# Tuning a minibinder against an ABC transporter substrate-binding protein

The target is an ABC transporter substrate-binding protein from Actinomycetes, possibly a single domain of it.

Target sequence: MDGDTKVVSLEPRTLDGIFSCLTTLGEVLGVSERAAAETRLLRDRLAAVRDRVAGRPRPRVAAIEWLDPLWPAGHWVPEQIDAAGGIPLLAAAGEHIRPITWNAVVAARPDVLLLMPCGFPPERTEAELPLLTGLPGWDDIPAVHVLDGPAYFNRPGPRVVDGAEILADLFHG

Starting binder, 66 residues: GRTASDLSAEERREIIERMQKEPVADFLTLLLGIDPDDVDAVLEELGVEIIIPMPVDEILDSLARR

This is the structural model for those sequences.
């Protein structure tokens, strides 16, 4: 690394943290006005999601970002679930998460189980479903969805708002 | 079935490299209106390096200790 290179380190853990990344990068790249405008659009879209689902029943949602061991989806994912009108069960916003057992997932009594493994496209997640489908309690979960974790849930960036929109459609149509 | 503990060092490296580059590309395509394939060259020309730690790094690091 030469002495002329500016290093920008960003560690977002929440939706607001991701939006703050836009502000910081806008300043570094000399496009602060564009960054403010794009951030406003993303926040408006997120607010529209919250408005669309307001007052509807709130499903209990368990989200998983690794199948074996089971790893709950943390960071901003609980906020995406909340914005979409669900109750996030396995993690709080911004929480540092550790593996859990399948029994813990079942004991949380989710209405919806979201499978969004990082590092893999949804086709691979579907191929790995047998890790879970034979386990006790699988048939008691009313709805299970395999989602594109890397695109919408596991990486920080503007697509996390798309993720919230996807969840709102899944929970409320 | 495949688990994280079954991943080769090469597979882990591929996941890490992709997941490290994609968030930076997403931000820069939005902010600069450029093609994702041009992001590395633009950052190099501007003299900027962007580092974003990823959740997958924590998972893979934890599993490698097993």
């Amino acid at each position: 690394m030469d002495g002329d290179t500016k290093v920008v380190s960003l560690e977002p853990r929440t939706l607001d943290g991701i939006f703050s990344c836009l502000t910081t990068l806008g300043e570094v790249l000399g496009v602060s006005e564009r960054a403010a405008a794009e951030t406003r659009l993303l926040r408006d879209r997120l607010a529209a999601v919250r408005d669309r689902v307001a007052g509807r029943p709130r499903p209990r949602v368990a989200a998983i970002e690794w199948l074996d061991p089971l790893w709950p989806a943390g960071h901003w994912v609980p906020e995406q679930i909340d914005a979409a009108g669900g109750i996030p069960l396995l993690a709080a916003a911004g929480e540092h998460i550790r593996p859990i057992t399948w029994n813990a997932v079942v004991a949380a009594r989710p209405d919806v189980l979201l499978l969004m493994p990082c590092g893999f496209p949804p086709e691979r997640t579907e191929a790995e479903l047998p890790l879970l489908t034979g386990l006790p309690g699988w048939d008691d979960i009313p709805a299970v969805h395999v989602l594109d974790g890397p695109a919408y849930f596991n990486r920080p960036g503007p697509r996390v708002v798309d993720g919230a929109e996807i969840l709102a459609d899944l929970f409320h149509g | 079935g495949r688990t994280a503990s079954d991943l080769s060092a090469e597979e882990r490296r591929e996941i890490i490299e992709r997941m490290q580059k994609e968030p930076v590309a997403d931000f820069l395509t939005l902010l600069l209106g450029i093609d994702p394939d041009d992001v590395d060259a633009v950052l190099e020309e501007l003299g900027v390096e962007i580092i974003i730690p990823m959740p997958v790094d924590e998972i893979l690091d934890s599993l490698a200790r097993r």

The binder's first helix lays Phe27, Leu30 and Leu31 against a largely hydrophobic target surface around Leu22, Leu25 and Pro158, while its Glu22 and Asp26 form salt bridges with target arginines. A short binder strand pairs with the target's Lys6, Val8 and Leu10. The binder's N-terminal loop and third helix both reach target Trp66.

All structures and binding outcomes here come from computation, not from measurement. Each design is compared with its parent, the best design up to that point.

## 1. L7I/L31K

This design is predicted to bind much more weakly, so the parent stays. In the N-terminal loop, Ile7 keeps the leucine's contacts with target Trp66 and Phe120. The first-helix mutation is the likelier culprit: Leu31 nestles against target Leu22, Leu25 and Ala35, whereas Lys31 leaves the latter two and brings its positive charge near target Arg45.

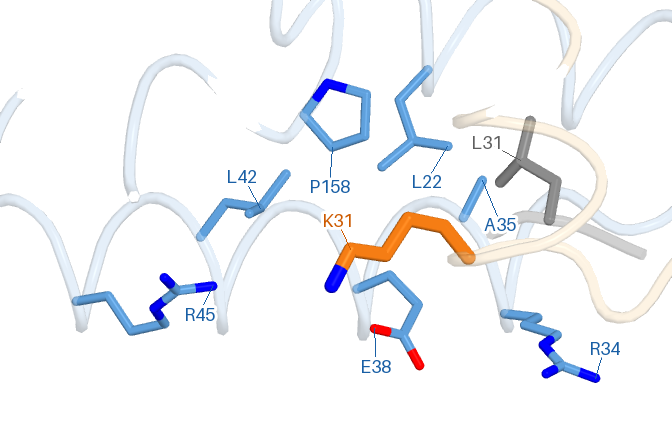
L31K beside target Leu22, Ala35, Glu38 and Arg45, with the old side chain gray, the new one orange and target residues blue. The close-ups each come from a single predicted structure, whose polar contacts are dashed; the text counts only contacts that most of the models share.

## 2. E22Q/L30N/E58D

The three mutations are predicted to weaken binding and are dropped. On the first helix, Gln22 trades a salt bridge to target Arg155 for hydrogen bonds, and Asn30 hydrogen-bonds to target Glu38 but gives up the leucine's contact with Pro158. On the third helix, the shorter Asp58 loses a salt bridge to target Arg13. Any of these could contribute.

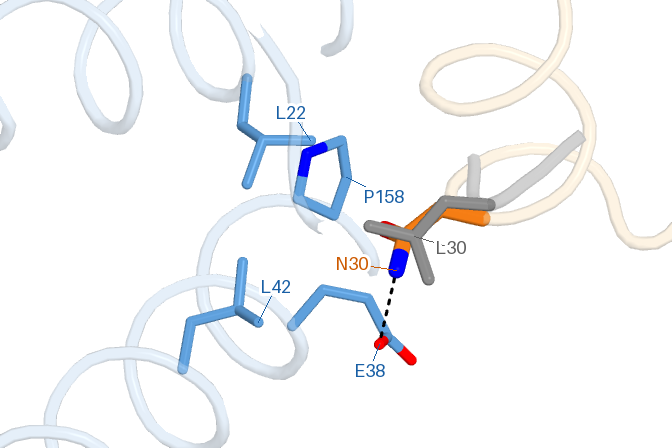
L30N with target Leu22, Glu38, Leu42 and Pro158.

## 3. A4M/P53K

This pair is predicted to bind more tightly and becomes the parent. In the N-terminal loop, Ala4 rests only against target Trp66; the longer, flexible Met4 also reaches Leu67, Pro117, Phe120 and Glu128 and adds backbone hydrogen bonds. Just past the binder's strand, Lys53 supplies the backbone NH that proline lacks and hydrogen-bonds with target Leu10. Both changes plausibly help.

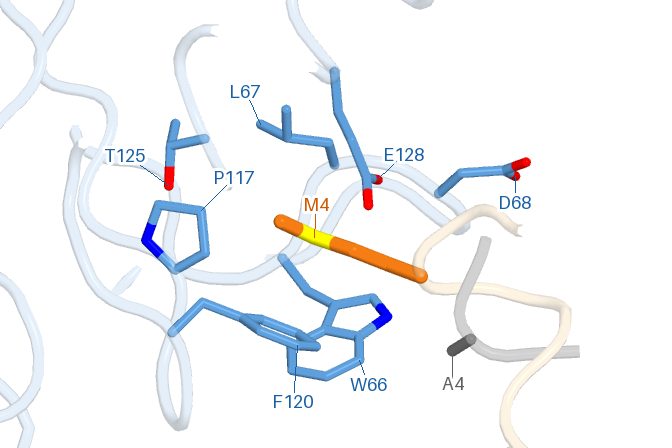
A4M among target Trp66, Leu67, Pro117, Phe120 and Glu128.

## 4. V48I/E49K

Predicted binding is about the same, and the parent is kept. Both residues lie in the binder's strand. Ile48 meets target Val28 as valine does, and Lys49 preserves the backbone hydrogen bonds to target Lys6 and Val8. Main-chain pairing probably explains why the charge reversal is tolerated.

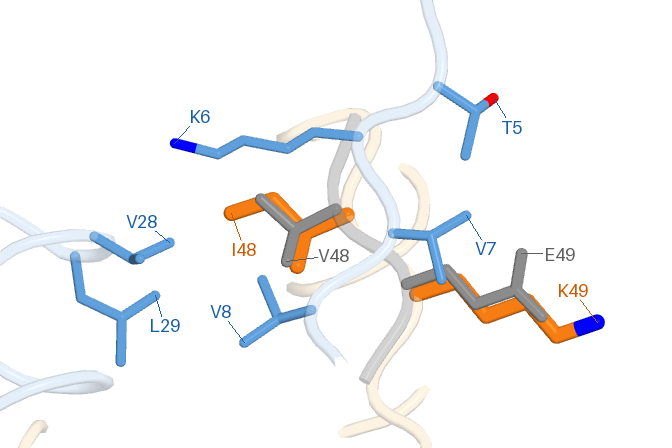
V48I and E49K alongside target Lys6, Val8 and Val28.

## 5. P36D/E49K

The design is predicted to bind about as tightly as the parent, which remains. Position 36, in the second helix, has no lasting contact with the target as either proline or aspartate. Lys49 again leaves the strand pairing intact.

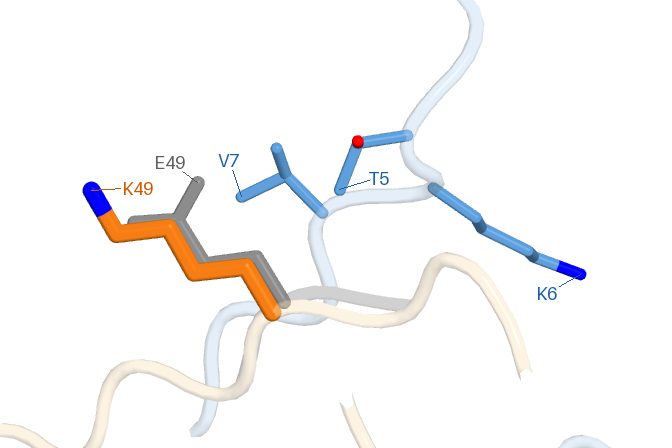
E49K next to target Thr5, Lys6 and Val7.

## 6. I52L/E58Q

These mutations leave predicted binding essentially unchanged and are not kept. At the end of the strand, Leu52 holds on to target Leu10 and Pro156 but loses Pro12. Glu58 only grazes the target in this parent, whereas Gln58 leans on target Trp71 and hydrogen-bonds to the Ile97 backbone. The gains and losses may offset each other.

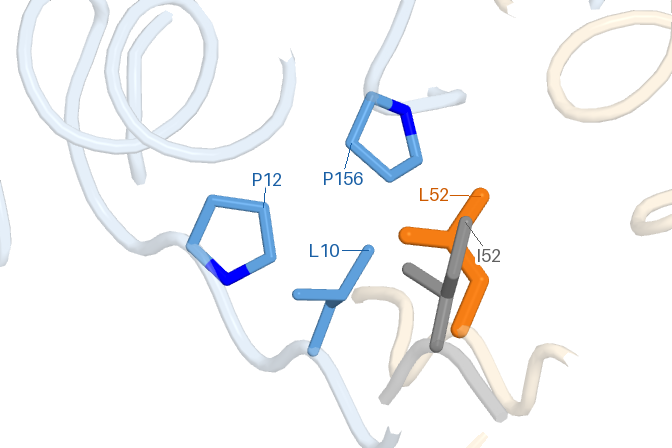
I52L with target Leu10, Pro12 and Pro156.

## 7. M19E/I51K/E58P

No real change in binding is predicted, so the parent stands. On the first helix, Glu19 keeps the methionine's contact with target Gly119 but loses Pro150 and Asn154. Lys51 retains the strand's hydrogen bonds while giving up target Val7. Pro58 settles against target Glu65, Trp66, Trp71 and Cys118, perhaps compensating for the hydrophobic contact lost elsewhere.

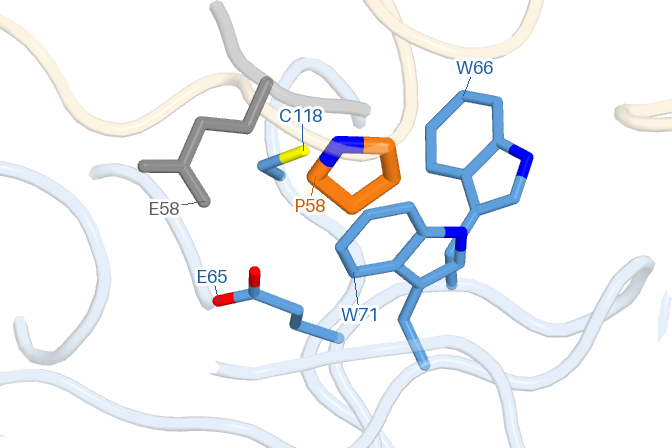
E58P near target Glu65, Trp66, Trp71 and Cys118, with the old binder laid onto the new pose.

## 8. F27Y/L31Q

This first-helix pair is predicted to bind more weakly and is set aside. Tyr27 keeps most of the phenylalanine's contacts and hydrogen-bonds to the target's Ile18 backbone, though it loses Pro156. Gln31, like the earlier lysine, leaves target Leu25 and Ala35. That repetition suggests a polar residue suits position 31 poorly, but burying the tyrosine hydroxyl could also cost something.

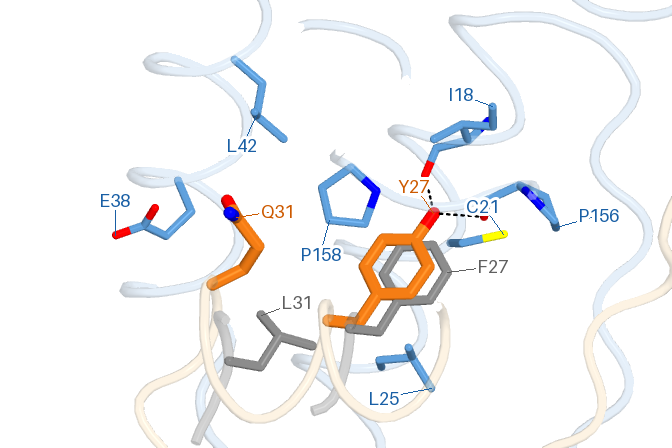
F27Y and L31Q with target Ile18, Leu25, Glu38 and Pro158.

## 9. D26E/L60E

With these glutamates the binder is predicted to bind more weakly, and the parent is retained. On the first helix, Glu26 keeps the salt bridge to target Arg159 but not the one to Arg155. On the third helix, Leu60 lies against target Trp66, while Glu60 finds no stable partner, as one might expect of a charge replacing hydrophobic contact. Binder Met4 also loses its hydrogen bond to Trp66.

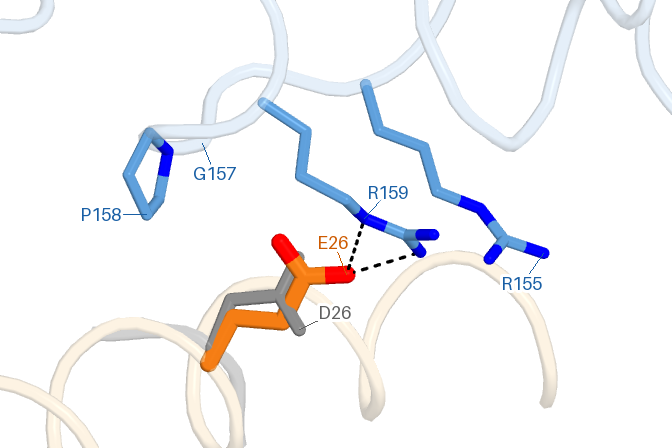
D26E beside target Arg155, Pro158 and Arg159.

## 10. M19P/E22Q

The prediction is for much the same binding, and neither mutation carries forward. In the first helix, Pro19 gives up the methionine's contacts and only brushes target Arg155. Gln22 exchanges its Arg155 salt bridge for a hydrogen bond to the target's Pro150 backbone. That bridge looks dispensable, although new ones from binder Arg2 and Glu11 may mask its loss.

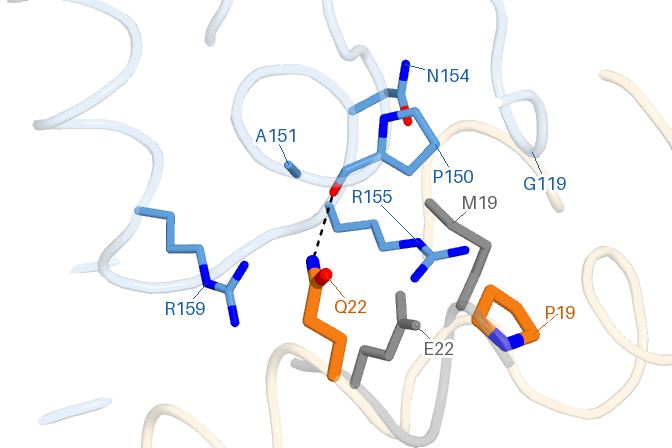
M19P and E22Q near target Gly119, Pro150, Arg155 and Arg159.

## 11. M4R/I50S

This design is predicted to bind far more weakly and is discarded. Arg4 forms a salt bridge with target Glu128, but loses Leu67 and the methionine's backbone hydrogen bonds. In the strand, Ile50 reaches target Leu25, whereas the small, polar Ser50 merely skims Val8. Both mutations remove hydrophobic side chains from the interface, and their effects cannot be separated.

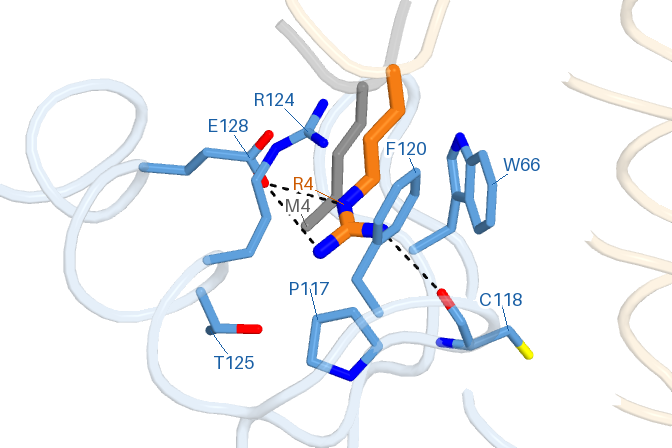
M4R with target Trp66, Cys118, Phe120 and Glu128.

## 12. E58D/S62A

Binding is predicted to hold steady, leaving the parent in place. On the third helix, Asp58 is as peripheral as the glutamate, and Ala62 touches target Trp71 just as serine does. With E22Q and E58D now each tolerated in other company, L30N becomes the main suspect in design 2.

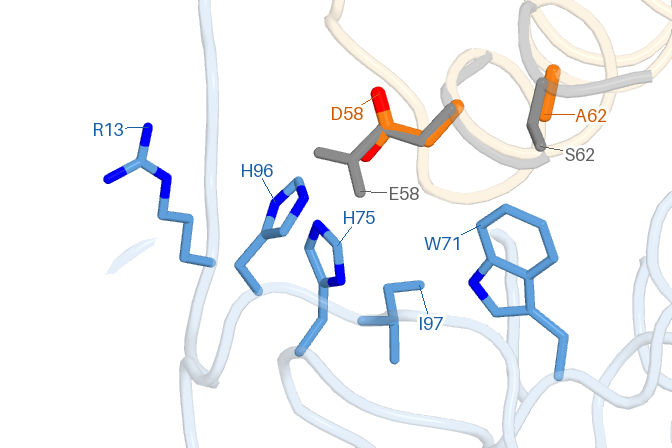
E58D and S62A near target Arg13, Trp71 and His96.

## 13. P23M/L30F

The pair is predicted to bind more tightly and takes over as parent. Met23 keeps the proline's contacts with target Arg155 and Pro156, and may suit the first helix better. Phe30 retains the leucine's contacts with target Leu22, Glu38 and Pro158 and extends to Leu42. Fuller hydrophobic packing is a reasonable explanation, though neither mutation is tested alone.

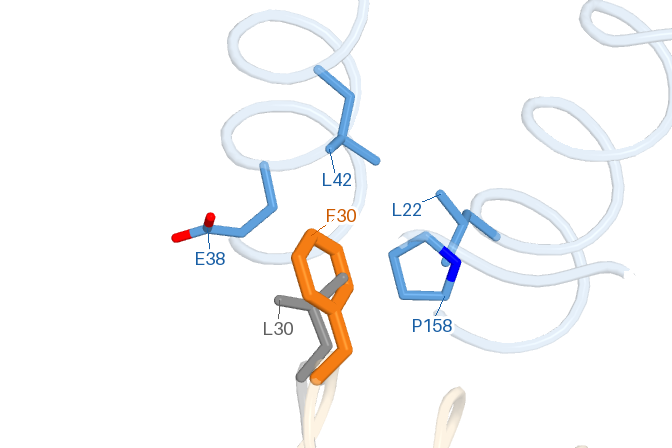
L30F against target Leu22, Glu38, Leu42 and Pro158.

## 14. D26E/F27M

Predicted binding stays level, and the parent continues. Glu26 now bridges both target Arg155 and Arg159 and adds contacts along Gly157 to Arg159. Met27 keeps target Leu22 and Leu25 but loses the ring's reach to Cys21 and Pro156 to Pro158. The changes may cancel; even so, tolerance of Glu26 here points toward L60E as the liability in design 9.

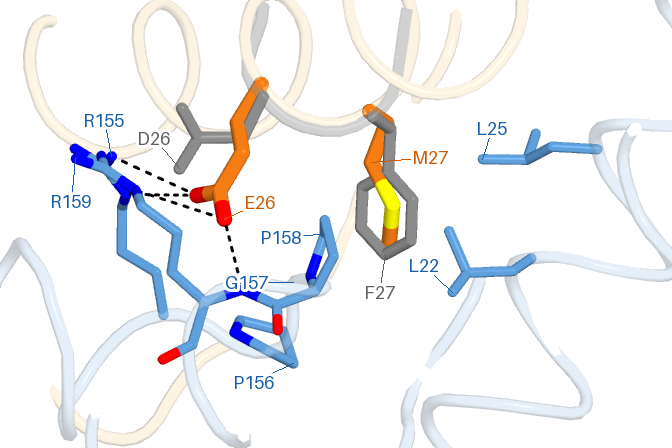
D26E and F27M with target Leu22, Leu25, Arg155 and Arg159.

## 15. S5G/F27L

This design is predicted to bind about equally well and is not adopted. In the N-terminal loop, Gly5 replaces the serine's contacts with target Asp68 by a backbone hydrogen bond. Leu27 keeps only target Leu25 from the phenylalanine's broad footprint. The contacts do not explain why that costs so little.

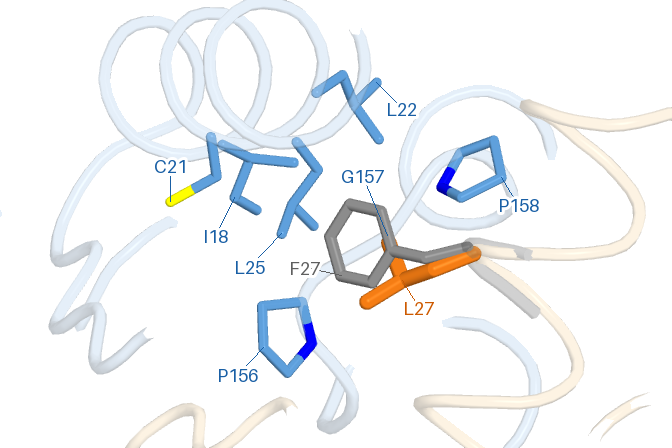
F27L with target Cys21, Leu22, Leu25 and Pro158.

## 16. M19E/M23L/S62F

Together these are predicted to bind more tightly, giving a new parent. Glu19 forms a salt bridge with target Arg155 as binder Glu22 loses its own, and Leu23 keeps the methionine's contacts. On the third helix, Phe62 reaches beyond the serine's partner, target Trp71, to Pro69 and Pro99. An aromatic ring suits such a surface and is the most evident gain, but the credit cannot be assigned to it alone.

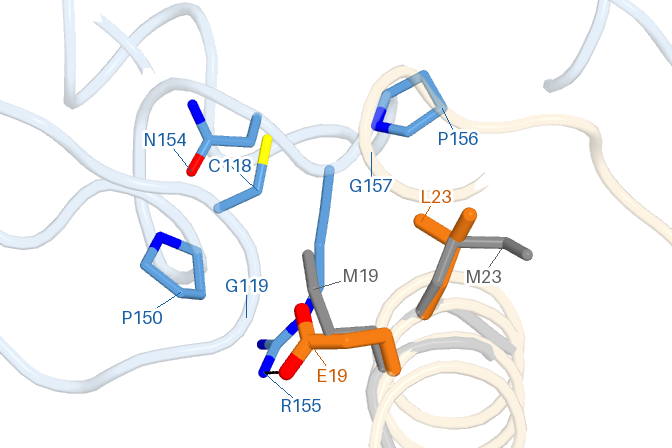
M19E and M23L beside target Gly119, Arg155 and Pro156.

## 17. R2A/L31N/E58K

This combination is predicted to bind more weakly, so the parent holds. Near the N-terminus, Ala2 preserves the backbone hydrogen bond to target Arg124. Lys58 pairs with target Glu11 but approaches the like-charged Arg13. Asn31 hydrogen-bonds to target Glu38 while abandoning Leu25, Leu29 and Ala35, and neighboring binder Phe30 loses much of its packing. Again a polar residue at 31 seems the likeliest cause.

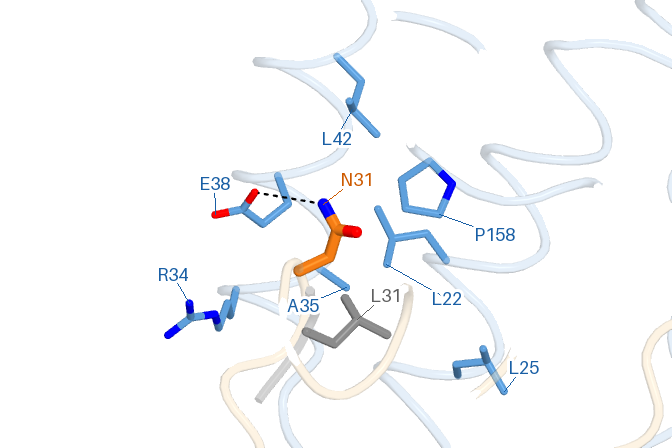
L31N among target Leu22, Leu25, Ala35 and Glu38.

## 18. F27L/G33F

Little change in binding is predicted, and the parent is kept. Leu27 again retains only target Leu25. In the loop after the first helix, Gly33 scarcely meets target Arg34, whereas Phe33 lies against Arg34 and Glu38. The new contact may offset the smaller residue at 27, though leucine was also tolerated without it.

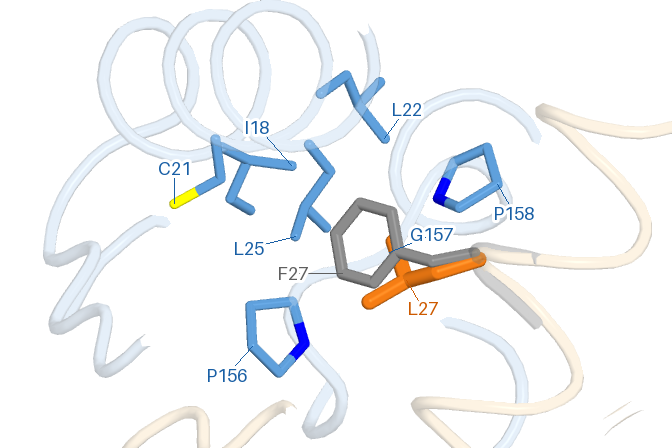
F27L with target Leu22, Leu25, Pro156 and Pro158.

## The resulting binder

Design 16 is the best overall. It carries A4M/M19E/P23L/L30F/P53K/S62F and is predicted to bind much more tightly than the starting design, with a confidently modelled interface.

Final sequence: GRTMSDLSAEERREIIEREQKELVADFLTFLLGIDPDDVDAVLEELGVEIIIKMPVDEILDFLARR

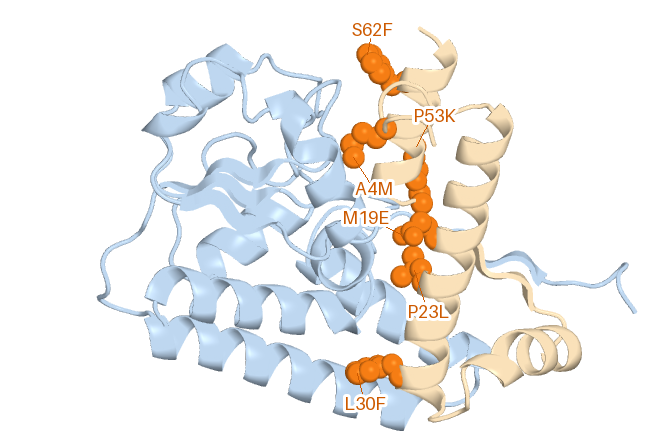
The final complex, with the target pale blue, the binder pale orange and side chains that differ from the start as orange spheres.

## What this target wants

The predictions favor broad hydrophobic coverage, with the caveat that mutations always came in groups. On the binder's first helix, they favor leucine at 31 against target Leu22, Leu25 and Ala35, and phenylalanine at 30 reaching Leu42. Position 27 accepts phenylalanine, methionine or leucine. Around target Trp66 and Trp71, the preferred binder has methionine at 4, phenylalanine at 62 and aliphatic residues at 7, 59, 60 and 63.

The binder's strand should keep its backbone pairing, with isoleucine at 50 and a residue at 53 that can donate a backbone hydrogen bond. Acidic residues at 19 and 26 complement target Arg155 and Arg159, while binder positions 36, 49 and 58 appear permissive.

What the predictions disfavor is a polar or charged side chain at binder positions 4, 30, 31, 50 or 60, with the evidence strongest at 31. Every design that made such a swap is predicted to bind more weakly, even when it gained a hydrogen bond or salt bridge.